User: The target is a WXG100 family type VII secretion target from Actinoalloteichus.

Target sequence: MRPVFSYADGEGEMSQQTRLTPAELRATAGRHDSEADSLNRERQRVQGEVSALVSGNSGALINTLKRVHEQWDGEFARIEQKLREMAEQVRNSANKLESTDETSGQDLMNVGNQGNPYAGML

Starting minibinder: MSKELIKGYKKLIKLLEEALKNIDKYAKILKKIIDEEKKKIPLKDIEKLIEQLKQLKKLLKEILKIIKKMAKKEKKKKKKK

Co-folded model of the target and the binder:
Amino acid sequence: MRPVFSYADGEGEMSQQTRLTPAELRATAGRHDSEADSLNRERQRVQGEVSALVSGNSGALINTLKRVHEQWDGEFARIEQKLREMAEQVRNSANKLESTDETSGQDLMNVGNQGNPYAGML
Amino acid sequence: MSKELIKGYKKLIKLLEEALKNIDKYAKILKKIIDEEKKKIPLKDIEKLIEQLKQLKKLLKEILKIIKKMAKKEKKKKKKK
């Protein structure tokens, strides 16, 4: 038997074996945010080197590099955004699991929800 | 809920795979610049950019591996039939 880290012996192992706890879901969301942060950091380093390279230079190949870099950089922006969206969706799943015990009401609204670390963001 | 997560992870996998392919195209352009513009552009700066792209490629591969694992876990959890 795997490391029964839940120990909720009353319900048995099946509920822990196939389902993540709210804490585990929030850890996953944090991992996706960290992935987005790391990606953004490396993306900025590449941008800095491209800017240095094209500064003071011109020519057909440099213009091609600029265009390819801009397209490529746009793809990374989309990946970063999607990672943060996945983090939010996973966090919402954790909130839903917690709210199921209380009621199916509106506790995902602005009722002091602290499961969303960027609750002030727009 | 789980269906939305699976859909999101699948789209992210596609974006990551496309970015990995485009890094290789980017590296080819840099090598072409080395061959054709080497006296006009400091070779050291181009080599540094290539190295940074290799580090970014490694990061993308690590992220892709994690996201594929999460997508697989969500699929087994939901709609197994």
């Amino acid at each position: 038997m795997r490391p029964v880290f839940s120990y909720a012996d009353g319900e048995g192992e099946m509920s822990q074996q196939t389902r993540l706890t709210p804490a585990e879901l929030r850890a996953t969301a944090g991992r996706h945010d960290s992935e987005a942060d790391s990606l953004n950091r490396e993306r900025q380093r590449v941008q800095g080197e491209v800017s240095a390279l094209v500064s003071g230079n011109s020519g057909a190949l440099i213009n091609t590099l600029k265009r390819v870099h801009e397209q490529w950089d746009g793809e990374f922006a989309r990946i970063e955004q999607k990672l943060r969206e996945m983090a939010e969706q996973v966090r919402n799943s954790a909130n839903k699991l917690e709210s199921t015990d209380e009621t199916s009401g509106q506790d995902l609204m602005n009722v002091g929800n602290q499961g969303n670390p960027y609750a002030g963001m727009l | 809920m789980s269906k939305e997560l699976i859909k999101g992870y699948k789209k992210l996998i596609k974006l990551l795979e496309e970015a990995l392919k485009n890094i290789d195209k980017y590296a080819k352009i840099l090598k072409k610049i080395i061959d054709e513009e080497k006296k006009k552009i400091p070779l050291k700066d181009i080599e540094k950019l290539i190295e940074q792209l290799k580090q970014l490629k490694k990061l993308l591969k690590e992220i892709l591996k994690i996201i594929k694992k999460m997508a697989k876990k969500e699929k087994k959890k939901k709609k197994k039939k």

Nothing here is measured; all structures and effects on binding are a model's predictions.

What does I29N+I41V do to the binder?

Expert: Binder I29 rests on target L65 and V68, and loop residue I41 on target L53, N57 and I62. The variant is predicted to bind worse. N29 only grazes target V68, while V41 shifts to target L61, suggesting poorer cover of a nonpolar patch.

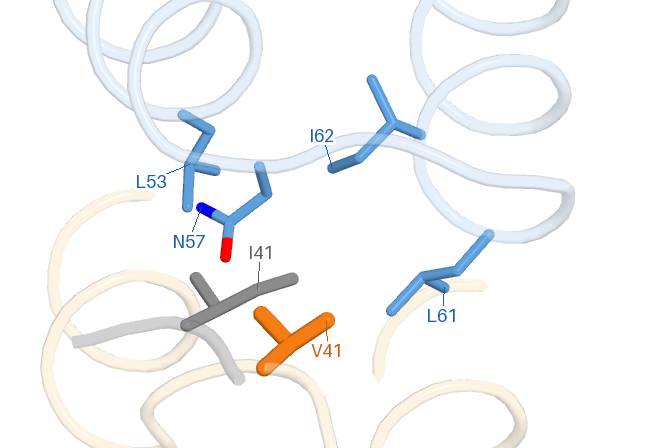
I41V near target L53, N57, L61 and I62, with the old side chain gray, the new one orange and target residues blue. The close-ups each come from a single predicted structure, whose polar contacts are dashed; the text goes by what most predictions agree on, which may be fewer bonds.

User: What about A19M+K48N+I63H?

Expert: A19 touches target F76, K48 forms a salt bridge with target E49, and I63 meets target E35. Predicted affinity is lower. M19 adds target W72, E75 and I79, and H63 adds target L39, but the bridge disappears and binder L60 leaves target F76. Those losses may outweigh the gains.

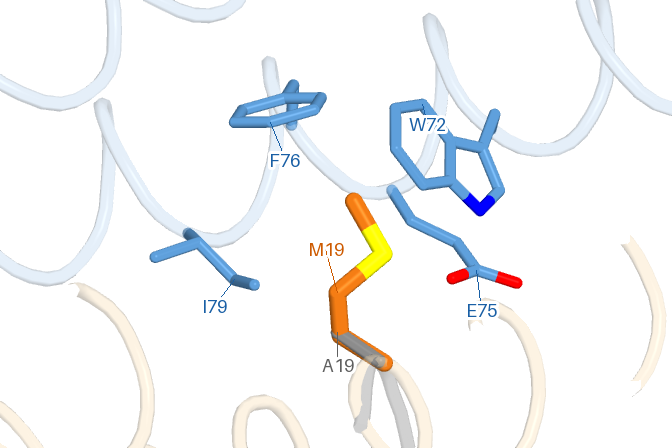
A19M beside target W72, E75, F76 and I79.

User: And I63V+I67F?

Expert: In the binder's second helix, I63 lies against target E35, while I67 skims target H32, E35 and L83. The predicted effect is strongly negative. No reliable pose emerges, so crowding by the larger phenylalanine is only a guess.

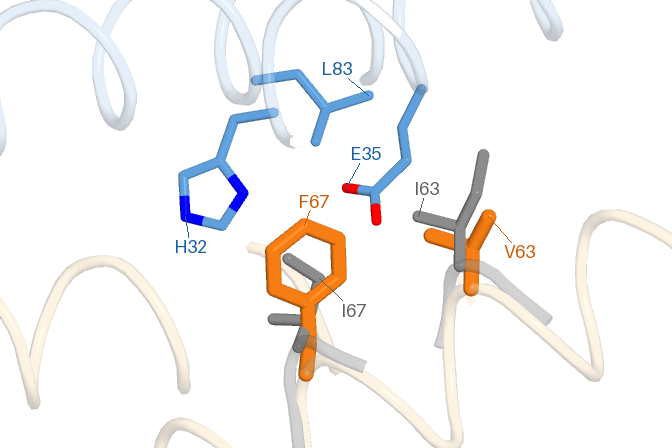
I63V+I67F with target H32, E35 and L83.

User: How does Y26F+I41K fare?

Expert: Y26 sits against target L65, H69 and W72, hydrogen-bonding to H69; I41 covers target L53, N57 and I62. This pair is predicted to bind far worse. F26 keeps the ring contacts and adds target V68 but cannot form that bond, and K41 finds no stable partner. Either loss could matter.

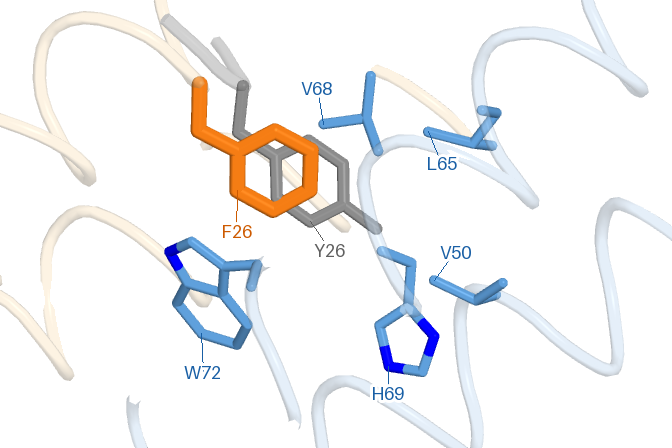
Y26F among target V50, L65, V68, H69 and W72.

User: What happens with K32R+K40R?

Expert: K32 contacts target L61, and K40 brushes target N57. Predicted affinity is about the same, so the starting design remains the parent sequence. The arginines keep the charge and similar contacts, with R40 also grazing target S58, which probably explains the tolerance.

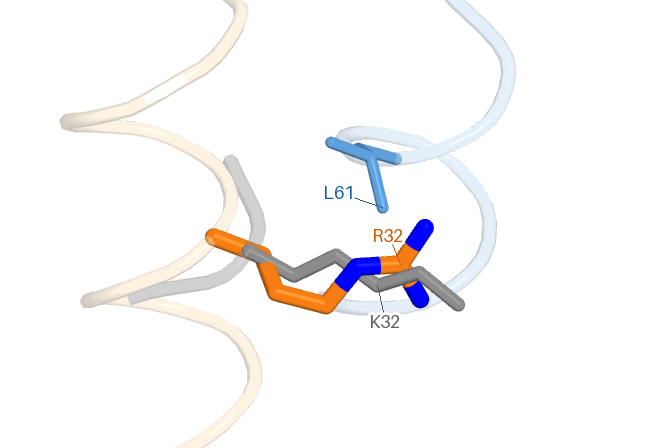
K32R next to target L61.

User: And with L15I+L49V?

Expert: L15 leans on target I79 and K82, and L49 on target V46 and V50. The edits are expected to hurt. I15 retains its partners, but V49 trades target V46 for E49. Shorter reach may be responsible, or the lower helix propensity of these beta-branched residues.

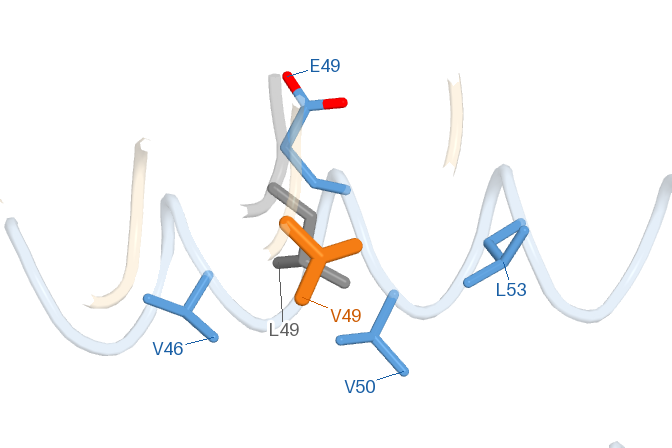
L49V near target V46, E49, V50 and L53.

User: What does N22D+Y26F do?

Expert: N22 lightly touches target W72 and E75; Y26 contacts target L65, H69 and W72, with its hydrogen bond to H69. The variant is predicted to bind better and becomes the parent sequence. D22 settles against target W72 and E75 despite the latter's like charge, F26 adds target V50, and binder L12 gains target I79. Closer packing may be the reason, though neither edit is isolated. The hydrogen bond looks dispensable, casting suspicion on I41K earlier.

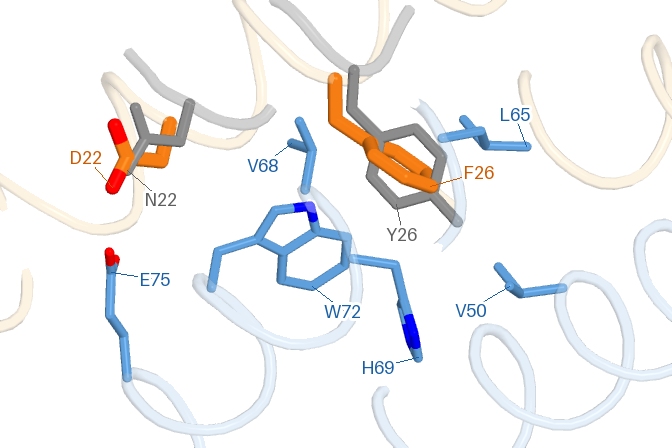
N22D+Y26F with target V50, L65, H69, W72 and E75.

User: How about P42S+K48H+K80Y?

Expert: P42 grazes target N57, K48 pairs with target E49, and K80 touches target S15. This underperforms the new parent in silico. H48 replaces the salt bridge with a hydrogen bond, S42 has no lasting contact, and Y80 only skims target Q16. Losing the charge pair may contribute.

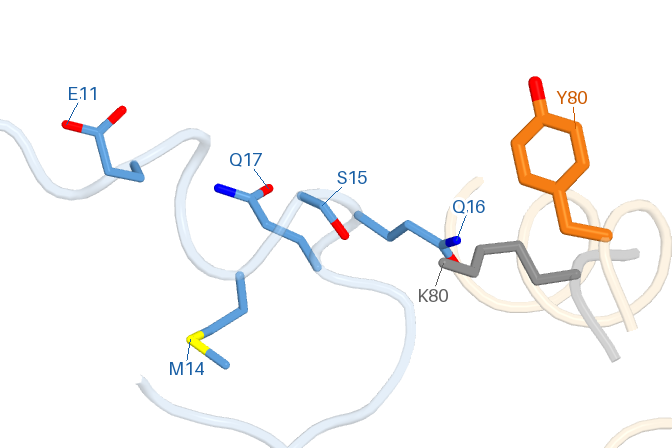
K80Y near target M14, S15, Q16 and Q17.

User: What is predicted for P42D+L56D?

Expert: P42 brushes target N57, while L56 lies against target W72 and F76. Predicted binding is essentially unchanged, and the parent stays. D42 has no steady partner; D56 keeps target F76 but sits near the like-charged target E42. A new hydrogen bond from binder D22 to target Q71 may offset that cost.

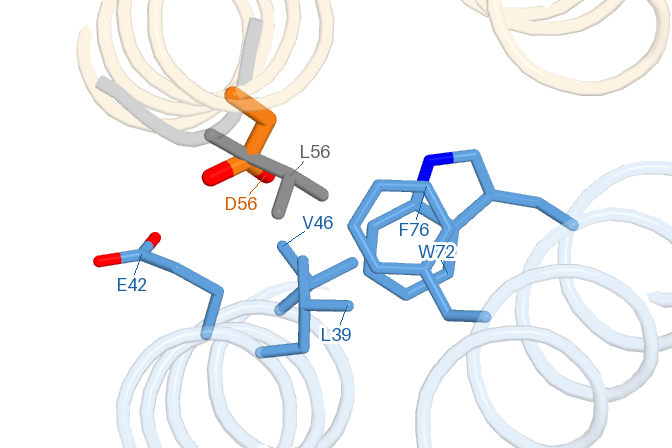
L56D among target L39, E42, V46, W72 and F76.

User: And for L16F+L56I+I63L?

Expert: L16 meets target I79, L56 target W72 and F76, and I63 target E35. Predicted affinity is far lower. The replacements keep those partners, and I56 adds target E42, although binder L12, D22 and L59 lose contacts. This does not clearly explain so large a drop; side-chain shape may matter.

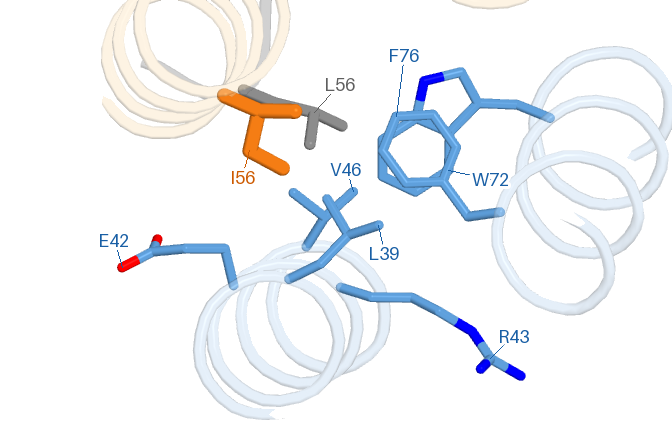
L56I beside target L39, E42, W72 and F76.

User: What comes of L16I+K48Q?

Expert: L16 rests on target I79, and K48 bridges to target E49. The pair is expected to hurt greatly. I16 still reaches target I79, whereas Q48 scarcely meets target E49. The lost bridge and altered branching at binder position 16 are both plausible causes.

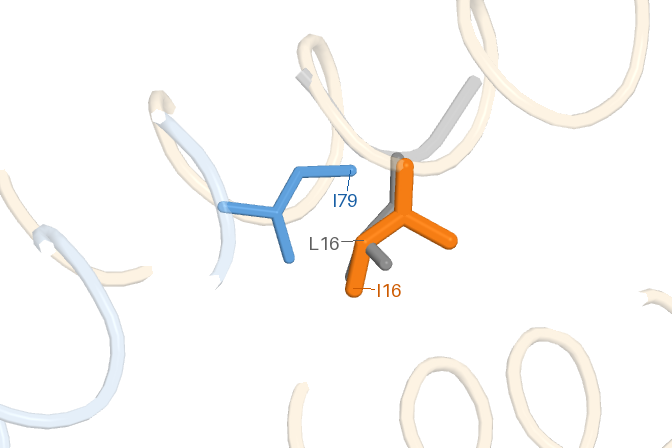
L16I next to target I79.

User: What about K77A+K80A?

Expert: These lysines near the binder's C-terminus touch target T18 and S15, respectively. The predicted effect is neutral, and the edits are not kept. A77 just brushes target T18 and A80 has no stable contact, suggesting that these side chains contribute little.

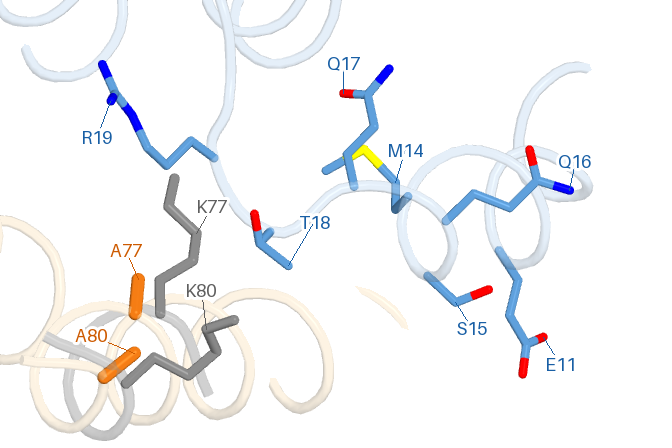
K77A+K80A near target S15, Q16, Q17 and T18.

User: And L60Q+K80I?

Expert: L60 sits against target F76, and K80 against target S15. The variant is predicted to bind far worse, with no dependable pose. Since binder position 80 tolerates alanine, the likelier cause is polar glutamine entering a hydrophobic site.

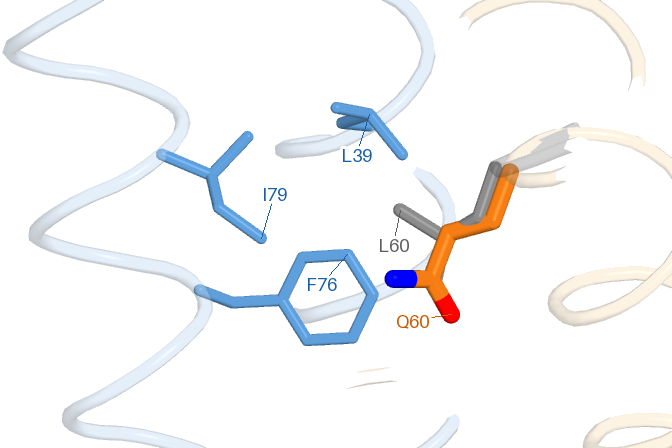
L60Q with target L39, F76 and I79.

User: How does I29L+E37R+M70D compare?

Expert: I29 contacts target L65 and V68, E37 grazes target L61, and M70 rests on target T28. It underperforms in silico. L29 adds target T64, R37 has no steady partner, and D70 forms a salt bridge with target R31. That apparently fails to repay the packing lost at binder positions 12, 22, 26 and 70.

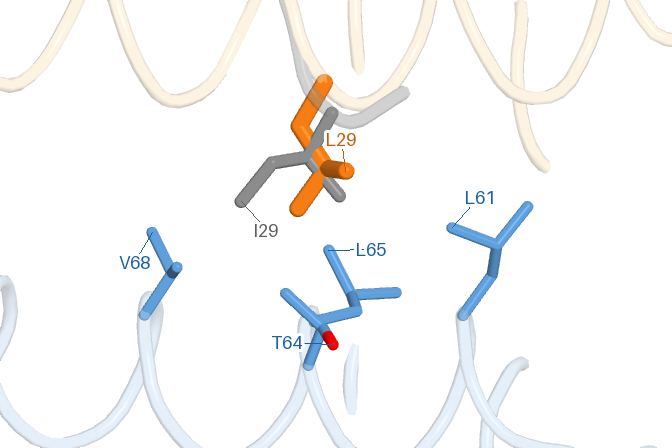
I29L among target L61, T64, L65 and V68.

User: What does D22S+L56Y+L59I give?

Expert: D22 touches target W72 and E75, L56 target W72 and F76, and L59 target S38, L39 and E42. Predicted affinity is lower. S22 hydrogen-bonds to target E75 and Y56 adds target L39 and E42, but I59 makes only glancing contact and binder L53 loses target V46 and W72. The bulky tyrosine may displace its neighbours.

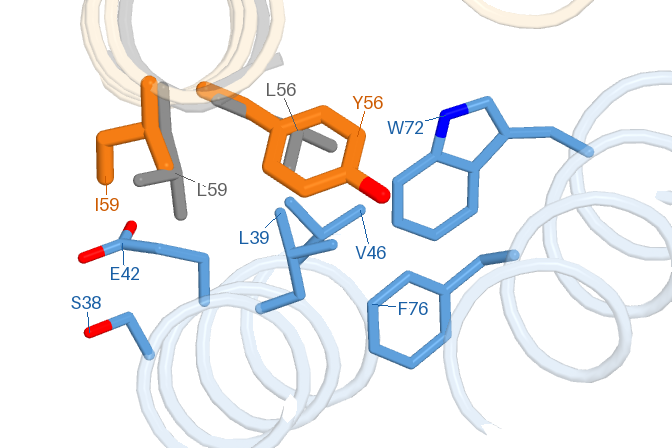
L56Y+L59I near target S38, L39, E42, W72 and F76.

User: And Y9K+I23V?

Expert: Y9 lies against target H32 and M86, hydrogen-bonding to H32, while I23 meets target F76. The predicted effect is strongly negative. The binder adopts a different pose, with K9 lacking a stable partner and V23 touching target V46. The tyrosine may be an anchor, though the smaller valine could share the blame.

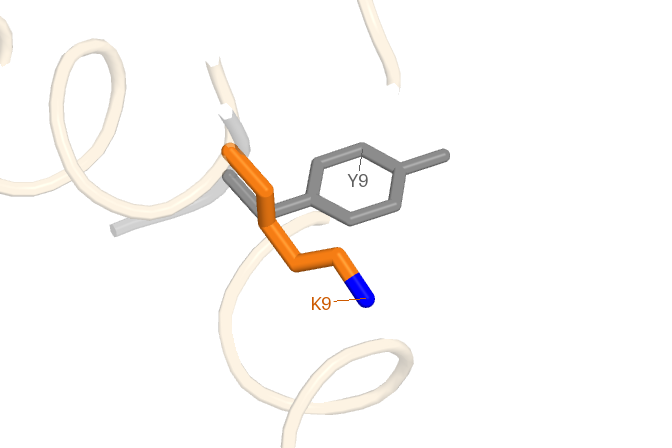
Y9K with the old binder laid onto the new pose and no target residue close enough to draw.

User: What happens with K11E+P42D+Q52T?

Expert: K11 lies against target K82, P42 skims target N57, and Q52 contacts target R45. This outperforms the parent sequence in silico and replaces it. E11 forms salt bridges with target R78 and K82, T52 keeps target R45 and hydrogen-bonds to target E49, and D42 has no lasting contact. Turning repulsion into attraction plausibly helps, as may the hydrogen bond, but their shares cannot be separated.

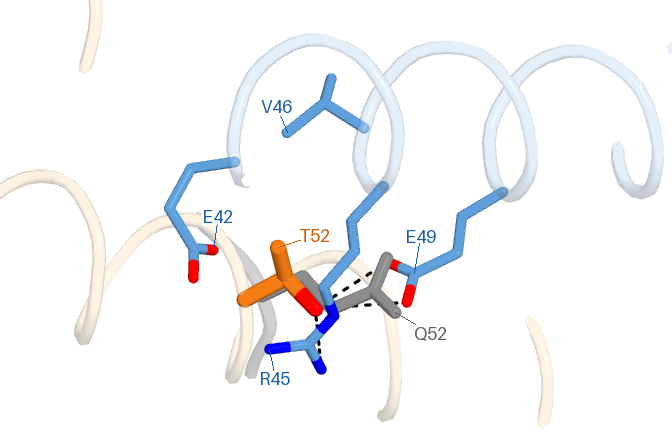
Q52T beside target E42, R45, V46 and E49.

User: How about D22R+I33K?

Expert: D22 sits by the like-charged target E75, and I33 covers target L61 and L65. The variant is predicted to bind far worse. R22 gains target W72 and a salt bridge to target E75, yet binder K33 and I29 both lose target L65. Putting a charge on that hydrophobic patch probably costs more than the bridge returns.

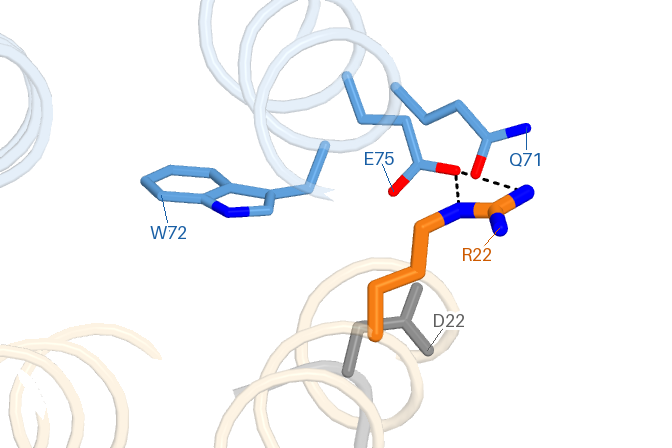
D22R with target Q71, W72 and E75.

User: And I23M+L59Y?

Expert: I23 touches target F76, and L59 target S38 and L39. Predicted affinity is higher, so both edits join the parent sequence. M23 and Y59 keep the same partners. Elsewhere, binder L5 gains target V90, L15 gains target K82, and D22 hydrogen-bonds to target Q71, while I66 leaves target R31. A subtly improved fit may be responsible, with neither edit isolated.

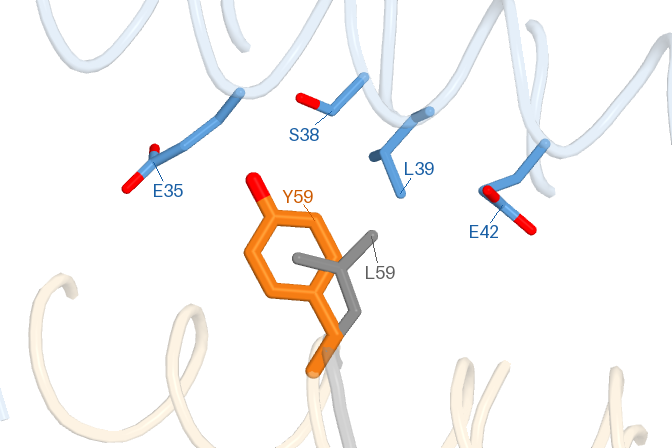
L59Y near target E35, S38, L39 and E42.

User: Which design is best overall, and what does this target want?

Expert: The best carries K11E+N22D+I23M+Y26F+P42D+Q52T+L59Y and is predicted to bind far better than the start, with a confidently modelled interface.

Final sequence: MSKELIKGYKELIKLLEEALKDMDKFAKILKKIIDEEKKKIDLKDIEKLIETLKQLKKYLKEILKIIKKMAKKEKKKKKKK

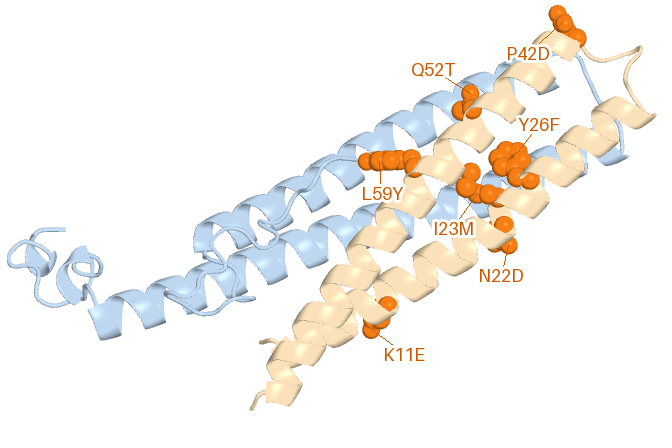
The whole final complex, with the target pale blue, the binder pale orange and side chains that differ from the start as orange spheres.

The predictions favor a continuous hydrophobic face across both binder helices, although combined edits make each position's role an inference. Binder F26 sits centrally among target V46, V50, L65, V68, H69 and W72. Binder I29, I33 and I41 cover the patch around target L53, L61 and L65, and binder L49 meets target V50. Binder M23 and L60 supply nonpolar contact to target F76, as binder L16 does to target I79. Tyrosine suits binder position 9, by target H32 and M86, and position 59, by target S38 and L39.

Around that face, the predictions favor an acid at binder position 11 facing target K82, aspartate at 22 near target Q71, and lysine at 48 with threonine at 52 beside target E49. Binder positions 32, 40, 77 and 80 appear more forgiving.

They disfavor variants with lysine at binder positions 9, 33 or 41, polar amides at 29 or 60, or replacements for L16, K48 or I63. A new salt bridge is not expected to rescue a design that gives up hydrophobic packing.